A binder for this site on the bacterial protein MAFB alternative has to solve a problem of mixed chemistry. Arginines, histidines and a lysine share the surface with aromatic and aliphatic side chains, so a nanobody must accommodate charge, hydrogen bonding and nonpolar packing at once. All structures and binding effects here are computational predictions, with no experimental measurements behind them.

Target sequence: MSQVIEDMAETCIKAADVTKDVASGMAASAVQAAQWRRHLASQEIAGGHALSKHAGEFVGVGITTREQFARHVERIMTNASAFRELRNGRSAFWDDATGTVVIRNPSAVHGGTAFRPTTGRAYFEGLR

Starting nanobody: EVQLVESGGGLVQAGGSLRLSCVASGIDIDDEDLAWYRQPPGNERDWVATINGERLYYADSVKGRFTVSRDNAKNTLYLQMNSLEPEDTATYYCWDQLNDIWGQGTLVTVSS

Structure prediction before any mutation:
């Protein structure tokens, strides 16, 4: 009798531990999926014409290659200084360190763009 | 399909004026953030001016000489350029910043 009760109690404890592990795994999966989505978005943006059209803006912060630009965009989308949801499914990410804005627009041909506005953060704060 | 078409460029003497047009289709320009850029021969594209809702921003090099405006009924963005200088020689582009759509450009040549 008491051995069966102890065995059942231990089984319940192990089941609770497995439930916590599954929840942890699902949370880690969600984080990884979000990181992958940002990586894909940064590749999409960098694969367009943003760097070529804004090359003069980025040379001053040491960004001259597509690979550097893609990493720059991804870092900003991951750790923006500020973020804004915009109208029509768009969003913007601001980086104080480099004065870069990233515009995410899934409906755009290249998924968005990134550039360094001369007016600085005021441009970002004025987005709608 | 979103399209921007610039026009109004040409040859002008220093001190003269031109008005550039950017006709938009497939969008309502009142819903967008639009800018003028210019690319001097052999150089990078430079920002000229931005209209964001009712906010207007100008590069220091063009303040007091250039004016951005829009006509929502014609879905058209304008750049009025006065007191033109040879350094203003460039291909001028309008840009829908949120859709990332550029026009094909219109060439402005300012002779001394």
């Amino acid at each position: 009798m008491s051995q069966v009760i102890e065995d059942m109690a231990e089984t319940c404890i192990k089941a609770a531990d497995v439930t916590k592990d599954v929840a942890s795994g699902m949370a880690a999966s969600a984080v990884q999926a979000a990181q992958w989505r940002r990586h894909l978005a940064s590749q999409e943006i960098a694969g367009g014409h943003a760097l070529s059209k804004h090359a003069g803006e980025f040379v001053g912060v040491g960004i001259t290659t597509r690979e550097q630009f893609a990493r720059h965009v991804e870092r900003i989308m991951t750790n923006a200084s500020a973020f804004r949801e915009l109208r029509n499914g768009r969003s913007a990410f601001w980086d104080d360190a480099t004065g870069t804005v990233v515009i995410r627009n899934p409906s755009a041909v290249h998924g968005g763009t990134a550039f360094r506005p001369t007016t600085g953060r005021a441009y970002f704060e004025g987005l709608r | 399909e979103v399209q921007l078409v610039e026009s109004g460029g040409g040859l002008v003497q220093a001190g003269g004026s031109l008005r550039l047009s950017c006709v938009a289709s497939g969008i309502d320009i009142d819903d967008e953030d639009l800018a003028w850029y210019r690319q001097p021969p052999g150089n990078e594209r430079d920002w000229v001016a931005t209209i964001n809702g009712e906010r207007l921003y100008y590069a220091d090099s063009v303040k007091g000489r250039f004016t951005v405006s829009r006509d929502n009924a014609k879905n058209t963005l304008y750049l009025q350029m006065n007191s033109l200088e040879p350094e203003d020689t460039a291909t001028y582009y309008c840009w829908d910043q949120l859709n990332d759509i550029w026009g094909q450009g219109t060439l402005v040549t300012v002779s001394s």

Residues are numbered sequentially along each chain, not by an antibody scheme. Every substitution is in the binder and is made on the best design so far, initially the starting nanobody.

## Design 1: W95K

If W95K goes ahead, the starting design is predicted to remain by far the better binder. W95, in CDR3, packs against the target's H54, T113 and F115. With lysine, the model cannot place the binder reliably, probably because a flexible, charged chain is a poor replacement for a broad ring.

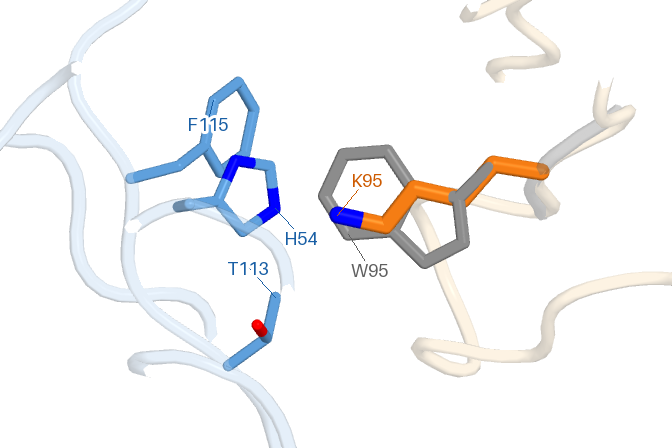
W95K overlaid on the earlier pose beside H54, T113 and F115, with the old side chain gray, the new one orange and target residues blue. Here and below, any dashes link polar atoms that lie close in one sampled model; the text follows the consensus of the predictions, so the two can differ.

## Design 2: D31Y

Consider D31Y: predicted affinity drops sharply. D31, in CDR1, forms a salt bridge with the target's R87, while the tyrosine variant has no dependable binding geometry. A bulky, neutral ring may be ill-suited to this positively charged region.

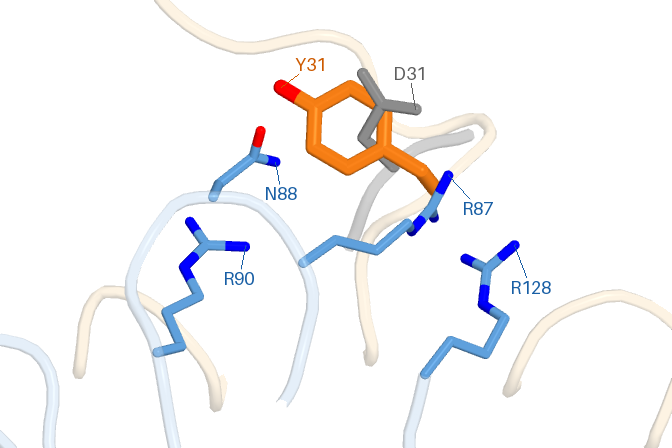
D31Y overlaid on the earlier pose, with target R87, N88, R90 and R128.

## Design 3: W95M

Due to W95M, the modelled interaction is severely undermined. The binder's position becomes uncertain even though methionine is nonpolar. Taken with the lysine result, this suggests that target H54, T113 and F115 need tryptophan's size and flat shape, beyond hydrophobicity alone.

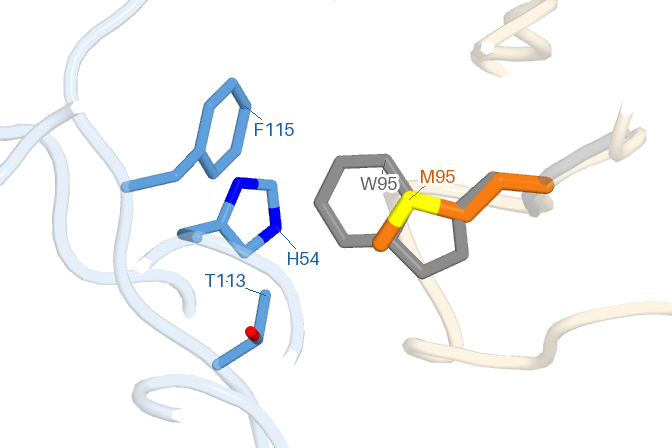
W95M overlaid on the earlier pose, with target H54, T113 and F115.

## Design 4: E32D

If E32D is introduced, the predicted verdict is a major impairment. E32, in CDR1, pairs with the target's R90. Aspartate keeps the charge but is one methylene shorter, and no convincing complex emerges, so reach may matter here.

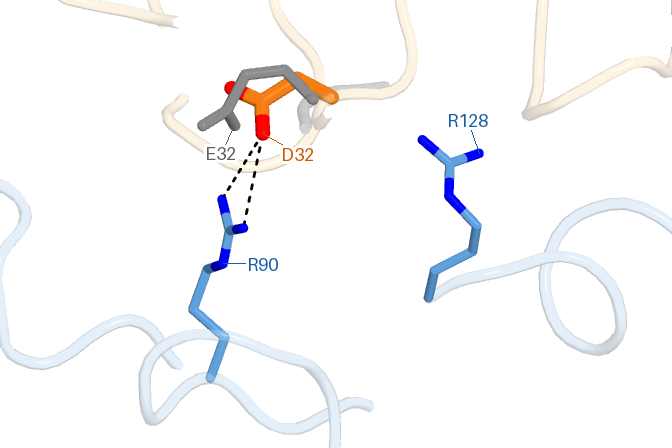
E32D, with target R90 and R128.

## Design 5: R55S and D100F

If R55S and D100F go ahead, the best design so far is expected to bind much better than the variant. R55, in CDR2, rests against target G126. D100, in CDR3, hydrogen-bonds to target H49 through both backbone and side chain, and touches T113. Phenylalanine cannot make that side-chain bond, but the loss of a reliable fit cannot be assigned to either substitution alone.

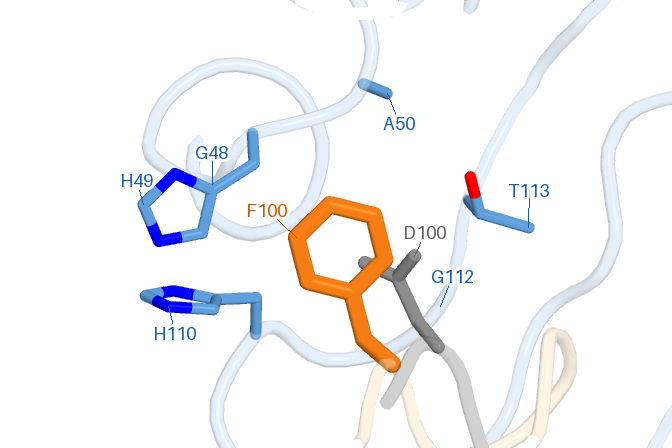
D100F, with target G48, H49, A50, H110, G112 and T113.

## Design 6: G53E

Consider G53E: computed affinity is greatly lowered. G53, in CDR2, only grazes the target's R128. An acid near an arginine looks attractive, yet the variant finds no well-defined placement. The contacts do not explain this, though the loop may need glycine's small size or flexibility.

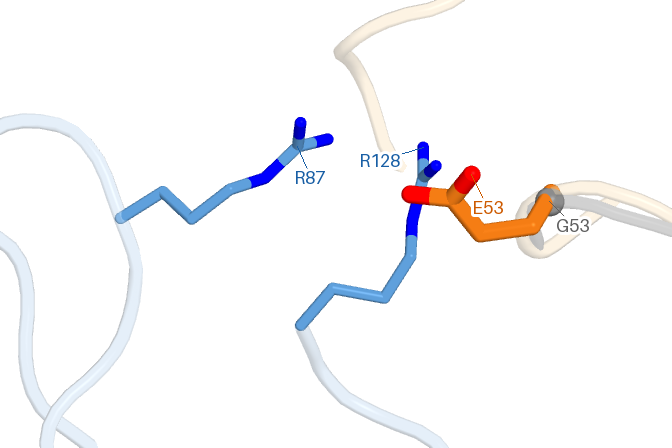
G53E overlaid on the earlier pose, with target R87 and R128.

## Design 7: L98D

Due to L98D, the predicted interaction is badly weakened. L98, in CDR3, packs against target R90 and I103, and its backbone hydrogen-bonds to N105. With aspartate, the arrangement is unresolved. Despite the nearby arginine, this spot probably needs a nonpolar side chain, since burying a charge is costly.

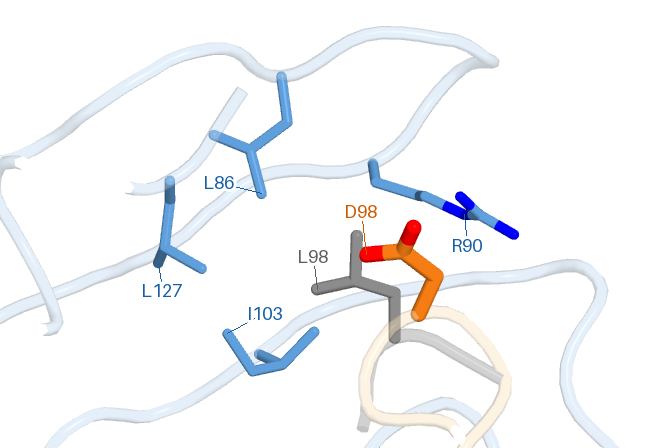
L98D overlaid on the earlier pose, with target L86, R90, I103 and L127.

## Design 8: E32Y

If E32Y is introduced, the forecast is a large impairment of binding. Tyrosine removes the charge that pairs with target R90, and the model settles on no trustworthy complex. Alongside E32D, this suggests that both glutamate's charge and its length suit the starting interface.

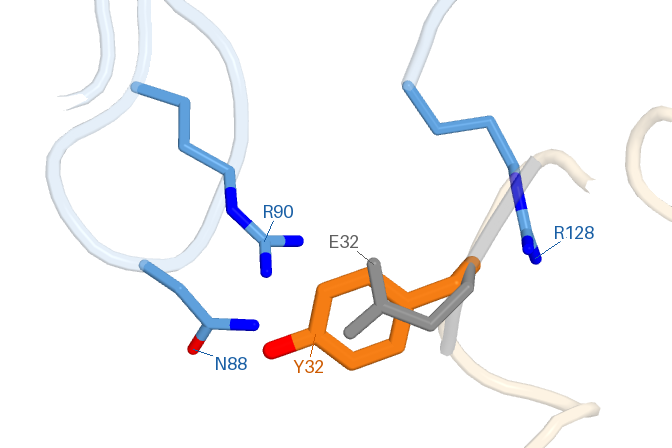
E32Y overlaid on the earlier pose, with target N88, R90 and R128.

## Design 9: D28T and Y57W

If D28T and Y57W go ahead, the best design so far is predicted to be outperformed. Position 28, in CDR1, makes no consistent target contact before or after. In CDR2, Y57 packs on target T119, whereas the larger W57 also reaches Y123. Elsewhere, binder L98 gains contact with target L86, and binder D30 loses its backbone hydrogen bond to target R128.

Broader aromatic packing is a plausible explanation, although neither substitution is tested alone. Both are carried forward.

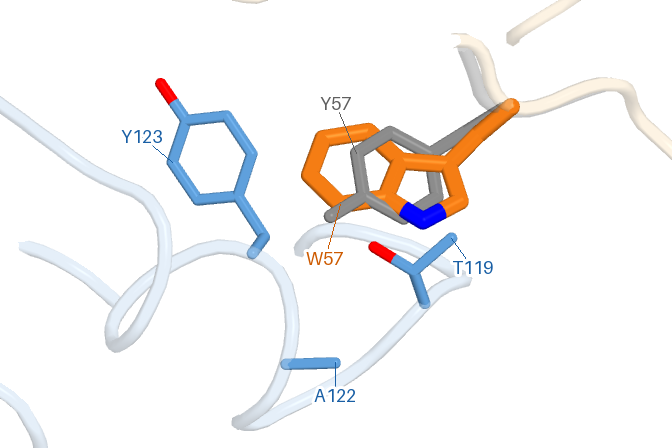
Y57W, with target T119, A122 and Y123.

## Design 10: R55L and D100S

Consider R55L with D100S: expected affinity falls far below that of the best design so far. R55 now only brushes target A122 and G126, while D100 still hydrogen-bonds to H49 and packs on H49 and T113. The variant cannot be positioned with confidence. Serine may be too short to replace aspartate, but the two effects are not separated.

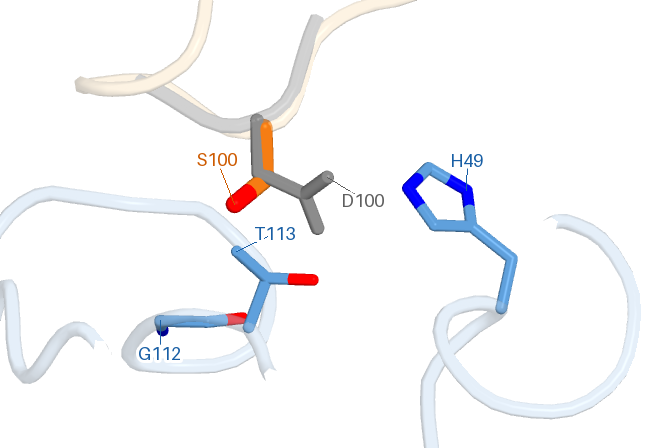
D100S overlaid on the earlier pose, with target H49, G112 and T113.

## Design 11: D33Y and L98E

Due to D33Y and L98E, the computed interaction is heavily undermined, leaving no clear binding mode. The first removes a salt bridge between CDR1 and target R128. The second puts a charge where leucine packs on target L86, R90 and I103, echoing L98D. Either or both could be responsible.

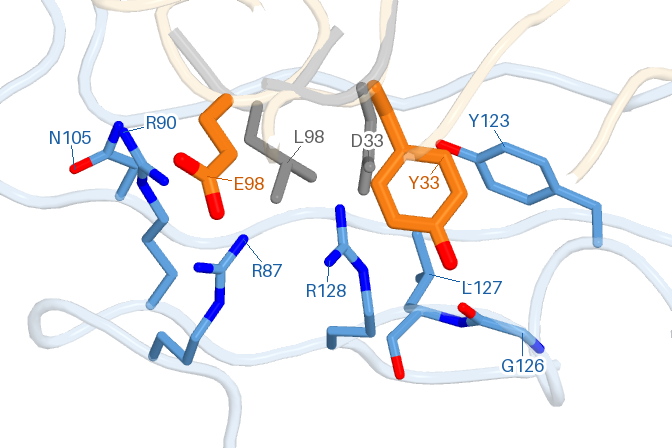
L98E and D33Y overlaid on the earlier pose, with target R87, R90, N105, Y123, G126, L127 and R128.

## Design 12: R55V and D100T

If R55V and D100T are introduced, the predicted result is a severe impairment. Short, branched side chains replace both the arginine that skims target A122 and G126 and the aspartate bonded to H49, and the fit is again indeterminate. The pairing leaves the cause open.

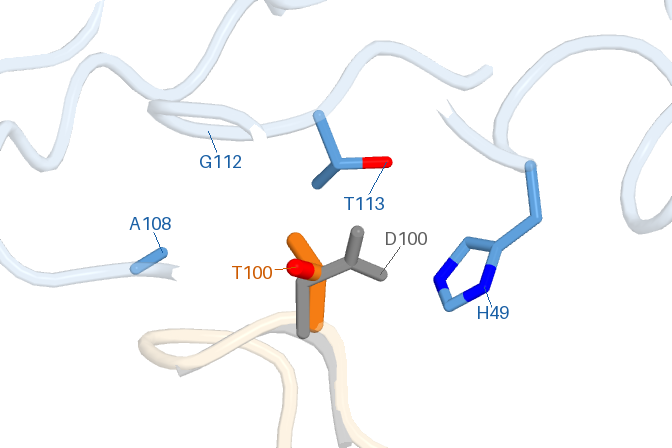
D100T overlaid on the earlier pose, with target H49, A108, G112 and T113.

## Design 13: N52Q

If N52Q goes ahead, the model expects it to outperform the best design so far. N52, in CDR2, hydrogen-bonds to the backbone of target G126. Q52 bonds to the backbone of Y123 instead and packs against both residues, while binder W57 gains contact with target A122. The extra methylene seems to seat the same amide more snugly against this helix. N52Q is retained.

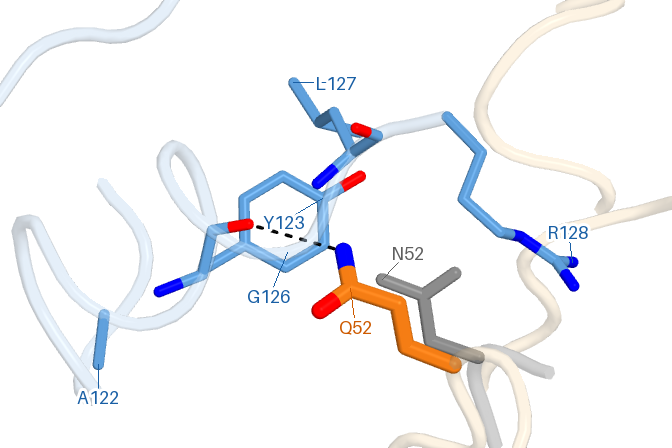
N52Q, with target A122, Y123, G126, L127 and R128.

## Design 14: D100T

Consider D100T alone: predicted affinity is much reduced. D100 hydrogen-bonds to target H49 and packs on H49 and T113, whereas threonine yields no credible complex. A carboxylate likely suits this histidine better than a hydroxyl does. Losing aspartate could therefore account for the earlier paired results at positions 55 and 100.

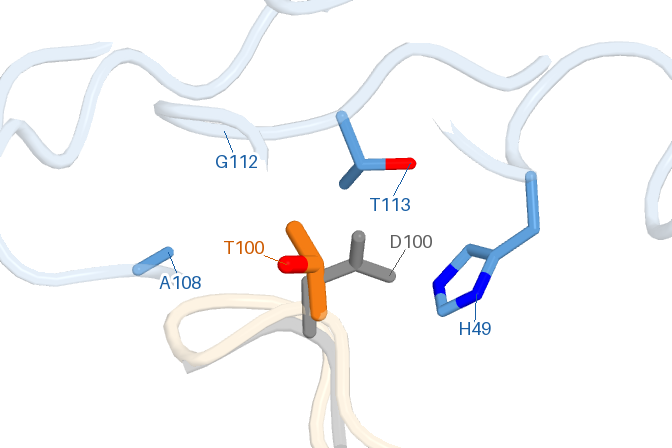
D100T overlaid on the earlier pose, with target H49, A108, G112 and T113.

## Design 15: R55T

Due to R55T, the modelled interaction is reinforced. At this stage R55 hydrogen-bonds to the backbone of target A122. T55 makes no lasting target contact, but binder D31 regains a salt bridge with target R87 that had lapsed along the way.

The benefit may be indirect, perhaps from removing a positive charge near a basic surface. Arginine's dispensability here also points toward position 100 as the problem in the earlier pairs. R55T is carried forward.

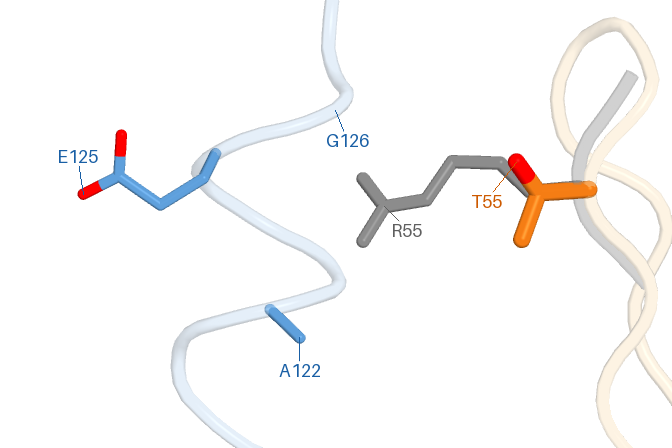
R55T, with target A122, E125 and G126.

## Design 16: D31E

If D31E is introduced, the predicted verdict is essentially no change. D31 forms salt bridges with target R87 and R128, while E31 makes only glancing contact with R87. Given the tyrosine result, keeping a negative charge or avoiding a bulky ring may matter more than exact pairing. D31 stays.

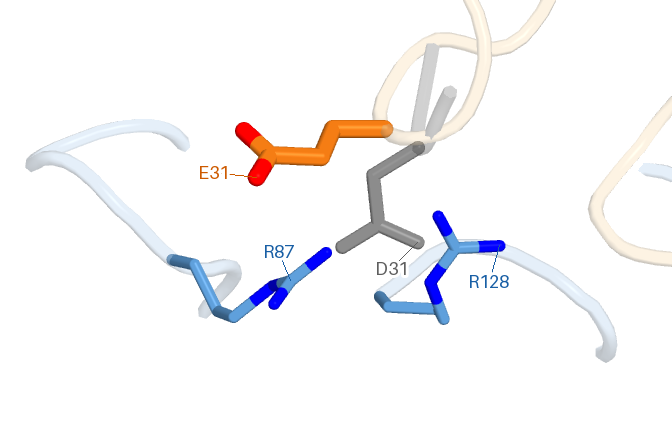
D31E, with target R87 and R128.

## What this target wants

The best design overall is design 15, combining D28T, N52Q, R55T and Y57W. It is predicted to bind far better than the start, with a confidently modelled interface.

Final nanobody: EVQLVESGGGLVQAGGSLRLSCVASGITIDDEDLAWYRQPPGNERDWVATIQGETLWYADSVKGRFTVSRDNAKNTLYLQMNSLEPEDTATYYCWDQLNDIWGQGTLVTVSS

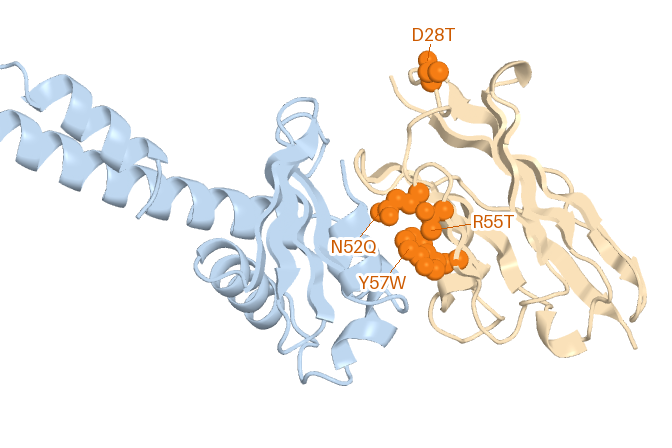
The whole final complex, with the target pale blue, the binder pale orange and side chains that differ from the start as orange spheres.

In CDR3, the predictions favor a large aromatic at 95 against target H54, T113 and F115, nonpolar leucine at 98 against L86, R90 and I103, and aspartate at 100 beside H49. Binder Q97, N99 and framework residues Y37, E44, R45, W47 and W102 also contact the target but are untested.

In CDR2, they favor glutamine at 52, glycine at 53 and threonine over arginine at 55. Tryptophan at 57 covers target T119, A122 and Y123, though its benefit is seen only together with D28T. In CDR1, they favor either acid at 31, near target R87, and glutamate at 32, although its salt bridge is not among the final contacts.

The predictions argue against flexible chains at 95, tyrosine at 31 or 32, shortening E32 and replacing D100. They also discourage acids at 53 or 98: a nearby target arginine is not sufficient reason to add a negative charge.